Designing a minibinder for an AraC effector-binding domain

Our target is the effector-binding domain of an AraC-type protein from Actinomycetes.

Target sequence: MSGYEVRVEERAGRPAAVIRADVPYDDLATFLSGAFTEVMGAVAEQGASLAGPPFGRYTPTERGFGVTAGFPVDRPMPARGRVVPDKLTSGAVAVTLHTGPYSDVGEAYRAVMQWVSAHGMTVAGEAWETYLDGPEVALPRTEVCLPCTRAAATGA

Starting binder, with 72 residues: MSEDEEKLKKFFEELIEELMEEFGLDDEQEEYVRSFLDRFVKRFLKKKDGKENEDKIIRALLIMIIYVVQNR

Structure prediction before any mutation:
Amino acid sequence: MSGYEVRVEERAGRPAAVIRADVPYDDLATFLSGAFTEVMGAVAEQGASLAGPPFGRYTPTERGFGVTAGFPVDRPMPARGRVVPDKLTSGAVAVTLHTGPYSDVGEAYRAVMQWVSAHGMTVAGEAWETYLDGPEVALPRTEVCLPCTRAAATGA
Amino acid sequence: MSEDEEKLKKFFEELIEELMEEFGLDDEQEEYVRSFLDRFVKRFLKKKDGKENEDKIIRALLIMIIYVVQNR
């Protein structure tokens, strides 16, 4: 329907360095830019290396979203100021690629949810966005990732 | 309320009904999603950039639906 291709990947749990905050939705871009910069600085300061592109994981809150924003890293890192350790979800993840404005990314969320439902799977955790391109790219690529698992027979 | 604001509200009401049916939300999940969206729509209807706000609200709605579905 939407032209999104969805695939399931088996992901290894990876250590991450992140900042968490309750962010009004209108402020997301400014928060993410600052958070990614601060996380990169903390990782470099501790002699660790980034292990992939930046990501944002979102949960709803009363004012907007609880945001976990940061990078996967090559080793677990201790907390330093606002930068704290986290871990990327391991296991099966439904993934699709959104090419275009960040404001349109909802279509990709709908696509992965539809795919998971249509294939007899269950949502198994919080979705996240992986940002493959920087802000200078006209049509940036954003992966939308939805943890999933095979639906089990429910007894109760 | 302007003509544009009324169209936006109707659009979201119709979208919510589609998504709830599509993803099989129960009454409790539906009420939670509607309460969340009502707060978001009220906040963004005061902004001048209505189209960009529509897209932001759609993203927020889908994230909320994922949240309620995974937290049974």

The target's site combines an aromatic patch (Y25, Y58, P60, F65), a helical face (Y109, R110, M113, Q114) and nearby loops, with acidic residues such as D26 and E129. The binder lays its third helix across this surface, supported by the other two. Every structure and outcome here is a prediction, with no experiment behind it. Each design mutates the best binder so far, which we call the parent.

How does a design with E22→L, F40→L, I63→T and I66→V bind compared with the parent? It is predicted to bind more weakly, and cannot be placed reliably. In the parent, the binder's F40 and I63 cover the target's aromatic patch, while I66 lies against target Y109, M113 and L146. Shrinking all three plausibly leaves gaps, though the lost charge at 22 may also matter.

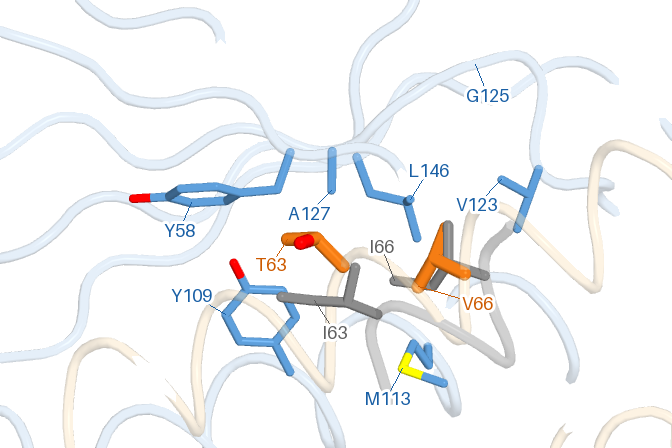
Binder mutations I66→V and I63→T, with old side chains gray, new ones orange, and target residues including Y58, Y109 and M113 blue. Only one of the repeated predictions is pictured each time, with dashes for its possible hydrogen bonds; the description keeps to bonds found in a majority of the models.

What affinity change should we expect from E22→K, R59→L, L62→V and I63→V? A predicted decrease, again with an uncertain binding mode. The binder's R59 hydrogen-bonds to target Y25 and Y58 and forms a salt bridge with E129; leucine can do neither. The valines also shorten two central hydrophobic side chains, so we have several suspects.

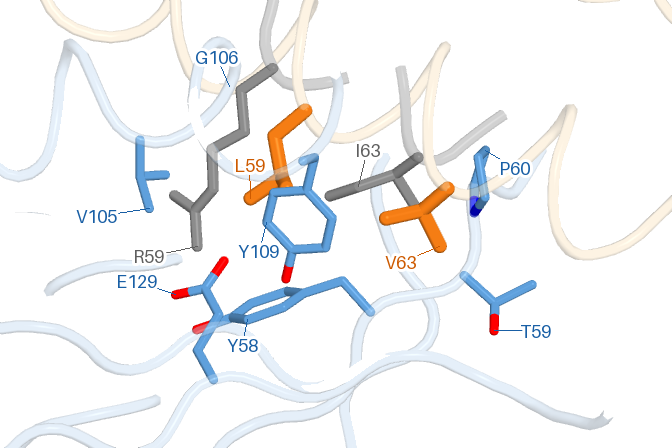
R59→L and I63→V near target Y58, Y109 and E129.

Are E22→D, D55→N and A60→S together neutral for binding? Yes, roughly so in the prediction, and we keep the parent. N55 replaces a like-charge encounter with target D104 by a hydrogen bond, and S60 reaches target Y25. But the binder's K56 loses touch with Y25, and D22 moves from target Q114 to S117. Gains and losses may cancel.

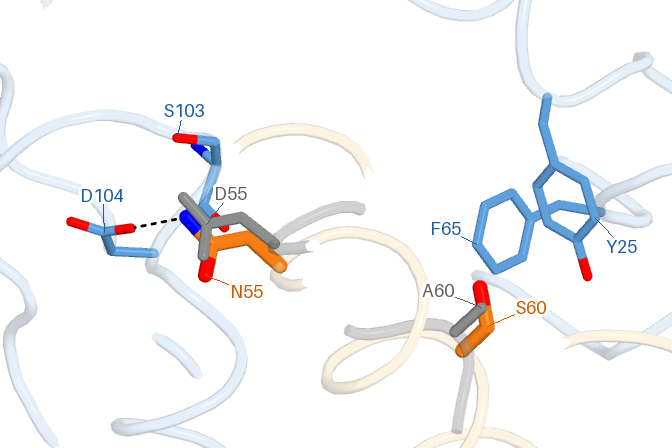
D55→N and A60→S beside target Y25, F65, S103 and D104.

How does E18→Q, L19→E, R39→Q and Q70→E compare with the parent? Modelled binding is weaker, with no dependable placement. The parent holds the target's R110 through a salt bridge from E18 and nonpolar contact from L19, and this design replaces both. It also puts a charge near target G125, while R39 only grazed target E62.

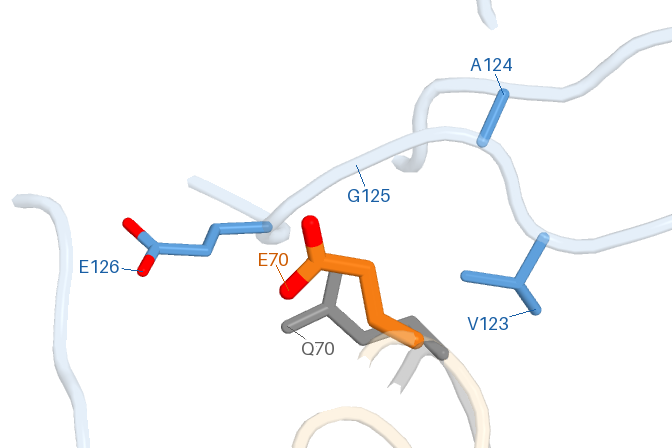
Q70→E near target V123, G125 and E126.

What should D55→G, R59→H and Y67→E do to affinity? The prediction is an increase, and this design becomes the parent. Glycine removes the acid near target D104. H59 gives up arginine's salt bridge but hydrogen-bonds to target Y25 and E129, and its ring lies against Y102 and Y109. A compact polar ring seems suited to these tyrosines, although we cannot separate the three mutations. E67 still touches target P60.

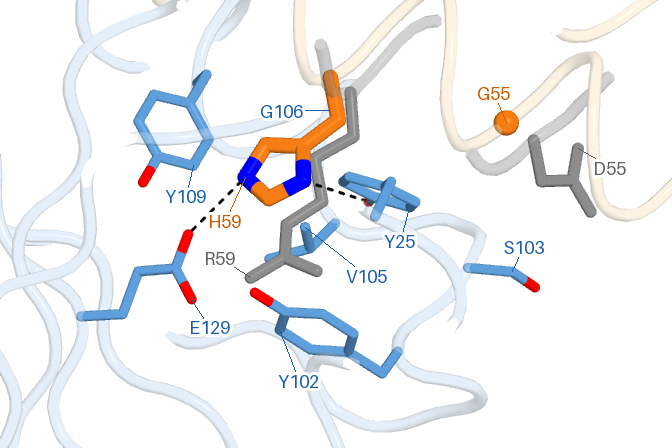
R59→H and D55→G among target Y25, Y102, S103, Y109 and E129.

Is the pair F40→H and A60→I neutral? No, it is predicted to be beneficial, and we carry both forward. The binder's I60 touches target Y25 as well as F65, where alanine reached only F65, suggesting a better-filled space. H40 trades contact with target G64 for a light brush against T61 and E62, which offers little explanation for a gain.

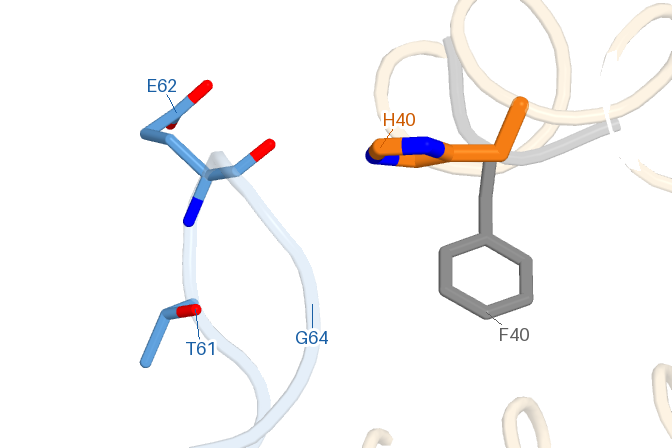
F40→H beside target T61, E62 and G64.

How well does a design with L62→Q, M64→K and Q70→N bind? Less tightly than the parent, by prediction. The binder's Q62 still meets target Y109 and R110 but loses M113, as we might expect when an amide replaces a hydrophobic group. K64 brings a charge to the target's nonpolar P60, and N70 shifts a backbone hydrogen bond from target E126 to G125.

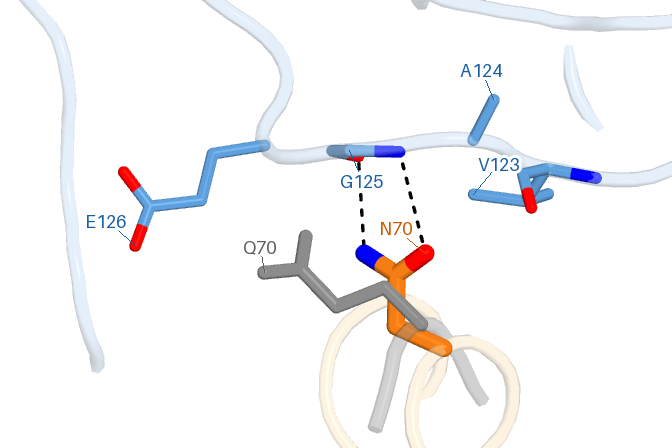
Q70→N beside target G125 and E126.

What is the expected affinity change for E22→K with R43→L? A large predicted decrease. The binder's K22 leaves target Q114 for S117, and L43 loses a faint contact with target R63. Those small shifts hardly explain the result. One possibility is that a positive charge at 22 is unwelcome so near the target's R110.

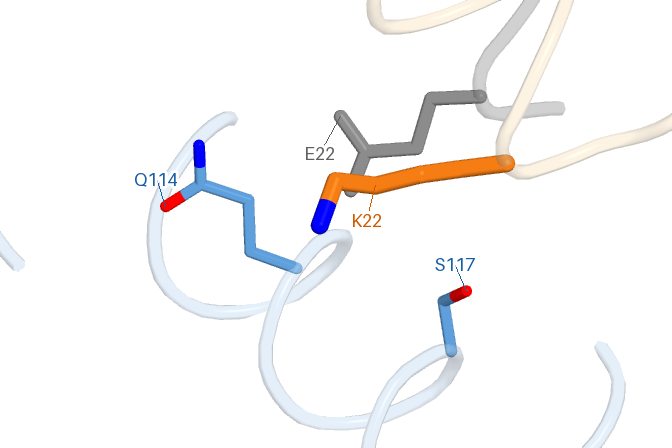
E22→K near target Q114 and S117.

Are E18→K, L19→K and I66→K neutral as a set? No, they are predicted to be very detrimental, and the binder finds no trustworthy position. Two lysines replace the partners of the target's positive R110, inviting repulsion. The third replaces the isoleucine against target Y109, M113 and L146, where burying a charge is probably costly.

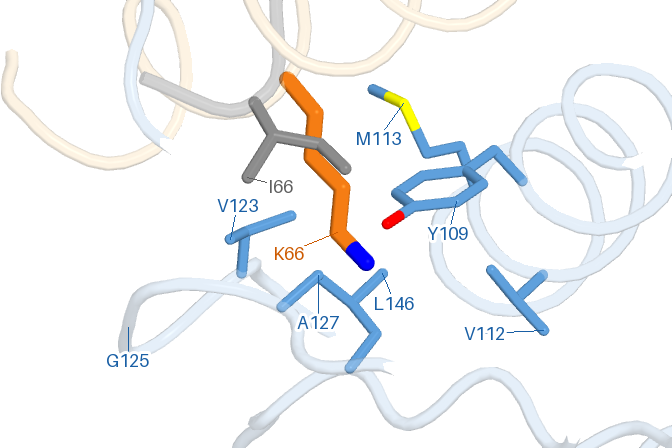
I66→K near target Y109, M113 and L146, with the variant laid onto the earlier design's pose.

How does K47→R with M64→W bind relative to the parent? More weakly, the prediction says. Yet the binder's R47 makes a salt bridge to target D26, which lysine only grazed, and W64 keeps methionine's contact with target P60. Tryptophan may be too bulky, but the contacts do not explain the loss.

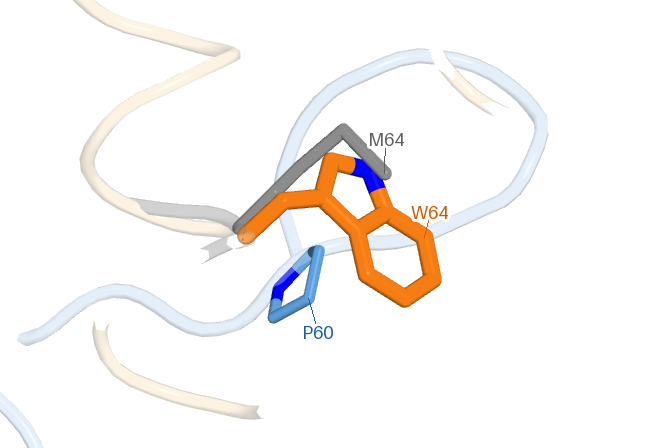
M64→W against target P60.

What happens to affinity with F23→Y, Y32→R, R39→A and E52→D? We get a predicted decrease. The binder's Y23 adds a hydrogen bond to the backbone of target M113, but A39 forfeits a salt bridge with target E62. R32 loses a slight contact with target P60, and D52 remains marginal at target S103. An extra hydrogen bond does not guarantee a better design.

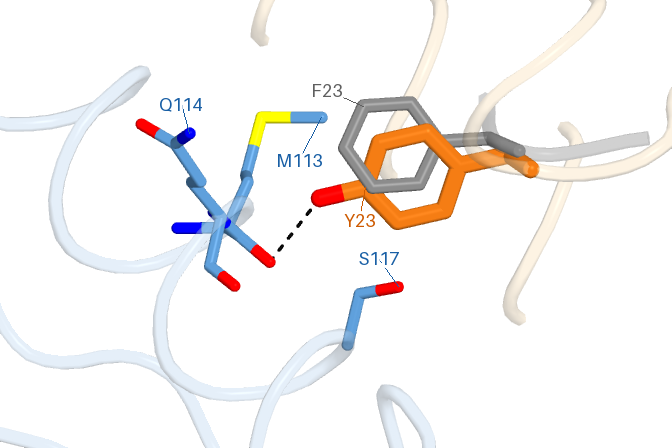
F23→Y beside target M113, Q114 and S117.

Is the combination R43→N, K56→R, I58→L and I60→V neutral? No, it is beneficial in the prediction and becomes our parent. N43 hydrogen-bonds to the backbone of target E62, while R56 preserves the contact with target Y25 and the salt bridge to D26. L58 extends from target G106 to E107. V60 keeps target F65 and trades Y25 for P60, which the binder's I63 now touches too. Together, these modest changes appear to improve the fit.

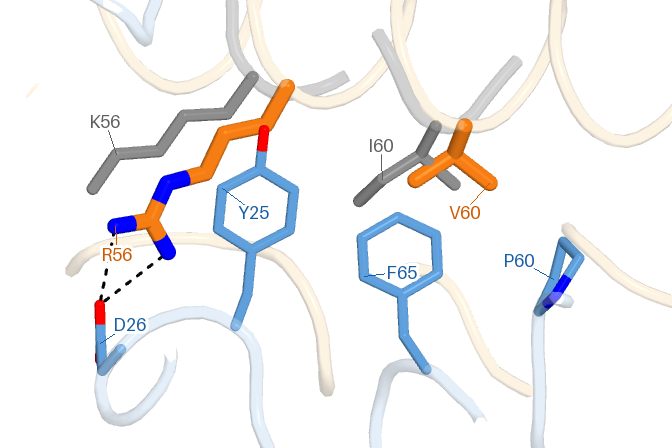
K56→R and I60→V with target Y25, D26, P60 and F65.

How does a design with E22→D, R56→K and I63→R bind by comparison? It is predicted to bind much more weakly. The binder's R63 hydrogen-bonds to the backbone of target Y58, but places a charge amid Y58, P60, F65 and Y109. K56 loses target Y25, and D22 loses the bonds E22 now makes to target R110 and Q114. Since both residues appeared in earlier designs without obvious harm, R63 is the likeliest cause.

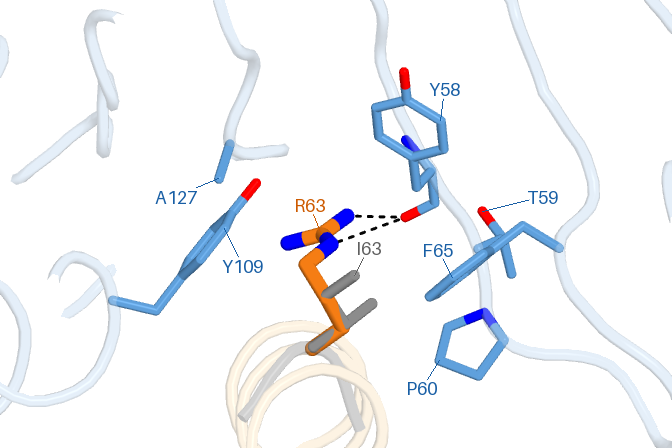
I63→R among target Y58, P60, F65 and Y109.

What change in affinity do we expect from L58→E and I63→L? A computed decrease. The binder's E58 gains a salt bridge with target R110 but sits near the like charge of E107. L63 keeps isoleucine's neighbours, yet the binder's H59 loses its hydrogen bond to target Y25 and its contact with Y102. Either mutation might disturb how the helix sits.

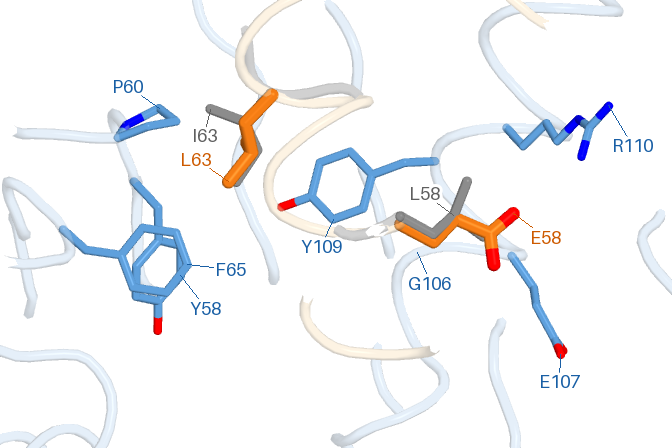
I63→L and L58→E with target Y58, F65, E107 and R110.

Is swapping isomers, with L15→I and I63→L, neutral? No, the predicted loss is large. The binder's I15 moves against target R110, while L19 and E22 lose their hold on it, and L63 no longer reaches target Y58. The side chains differ only in branching, so shape seems to matter, though we cannot say which position matters more.

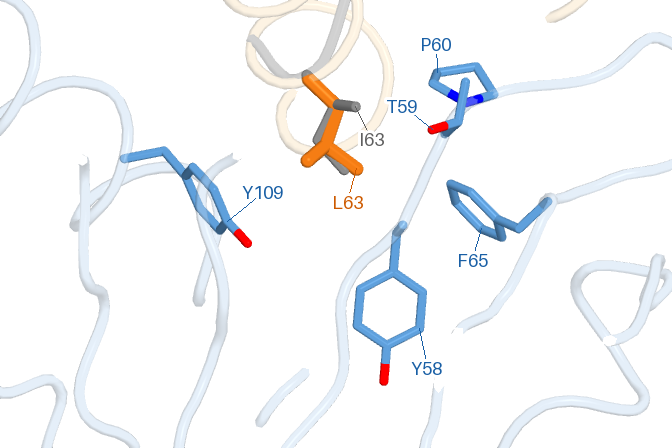
I63→L near target Y58, P60, F65 and Y109.

How does F36→L with I66→V measure up to the parent? Its predicted binding is weaker. The binder's L36 keeps target P60 but loses T61, and V66 keeps target M113 and L146 but loses Y109. The hydrogen bond from the binder's N43 also disappears. Both replacements remain hydrophobic but seem too short.

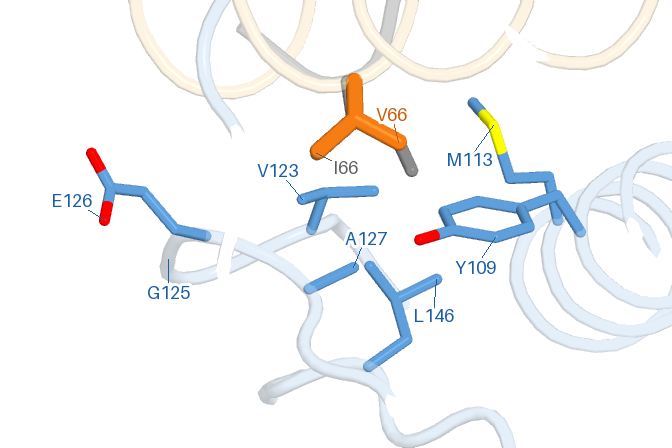
I66→V near target Y109, M113 and L146.

What is the expected effect of L62→Q with I63→L on affinity? A steep predicted decrease, and the binding mode becomes uncertain. In the parent, these adjacent residues span the target's helical face and aromatic patch, both touching Y109. Making one polar and reshaping the other probably undermines the centre of the interface.

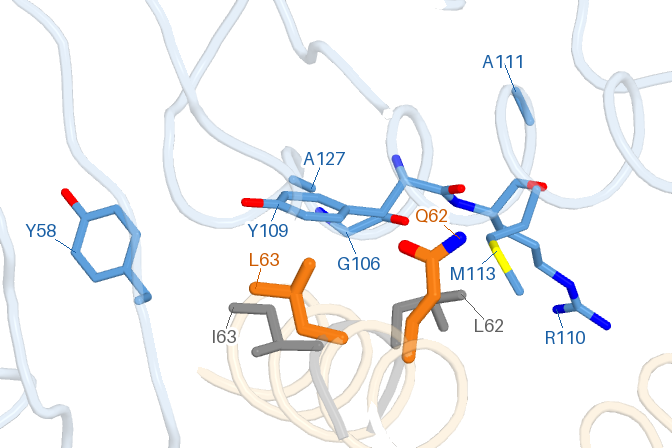
I63→L and L62→Q near target Y58, Y109, R110 and M113, with the variant laid onto the earlier design's pose.

Are E22→D and H40→A neutral together? Yes, they are predicted to be about neutral, so the parent stays. A40 no longer reaches target E62, although the binder's R39 gains a salt bridge there. D22 shifts to target S117, and the binder's E18, L19 and residue 22 all release R110. Those particular contacts appear dispensable or readily compensated.

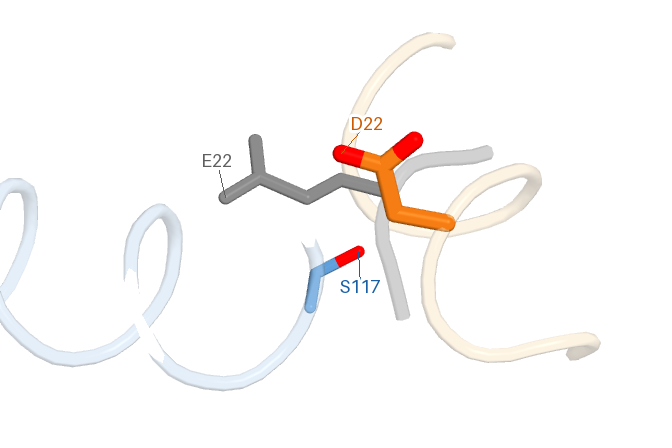
E22→D near target S117, with the old binder laid onto the new pose.

How does a design with E22→D, F23→I, I66→M and Q70→Y bind against the parent? Far more weakly in the prediction, with no reliable placement. The binder's F23 and I66 both lie on target M113, and both change shape, while a large ring replaces the glutamine by target G125. Having seen D22 tolerated, we suspect these three.

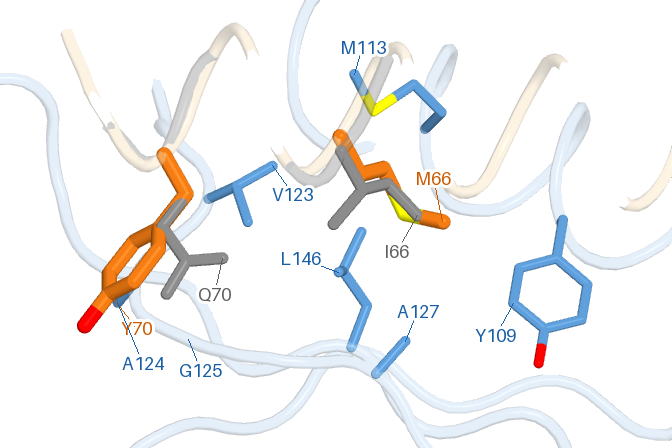
I66→M and Q70→Y near target Y109, M113, G125 and L146.

The best design overall carries F40→H, R43→N, D55→G, K56→R, I58→L, R59→H, A60→V and Y67→E. It is predicted to bind far better than the start, with a confidently modelled interface.

Its sequence: MSEDEEKLKKFFEELIEELMEEFGLDDEQEEYVRSFLDRHVKNFLKKKDGKENEGRILHVLLIMIIEVVQNR

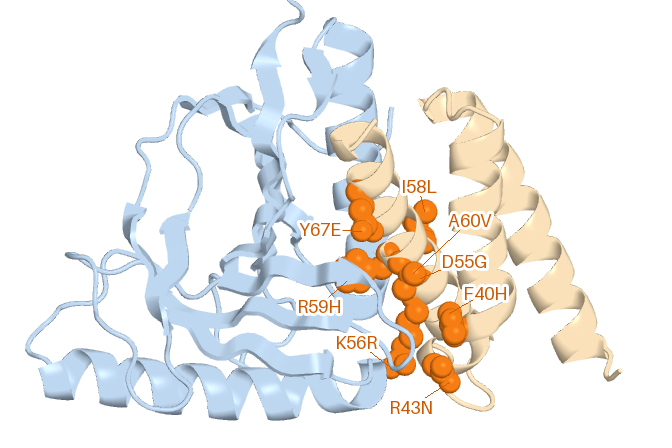
The final complex, with the target pale blue, the binder pale orange and side chains that differ from the start as orange spheres.

So what does this target want? Mutations always came in groups, so these preferences are inferences. The predictions favor a closely fitted hydrophobic centre on the binder's third helix: valine or isoleucine at 60 and isoleucine at 63 for the target's aromatic patch, with L62 and I66 against target Y109 and M113. The binder's F23, F36, F44 and M64 extend that surface.

Around it, they favor histidine at 59 for target Y25 and E129, a basic residue at 56 for target D26, and acids at 18 and 22 near target R110. Glycine at 55, leucine at 58 and asparagine at 43 accompany gains, while position 40 seems forgiving. Avoid positive charges facing target R110, polar or charged replacements at binder positions 62, 63 and 66, and shortening or rebranching those three side chains.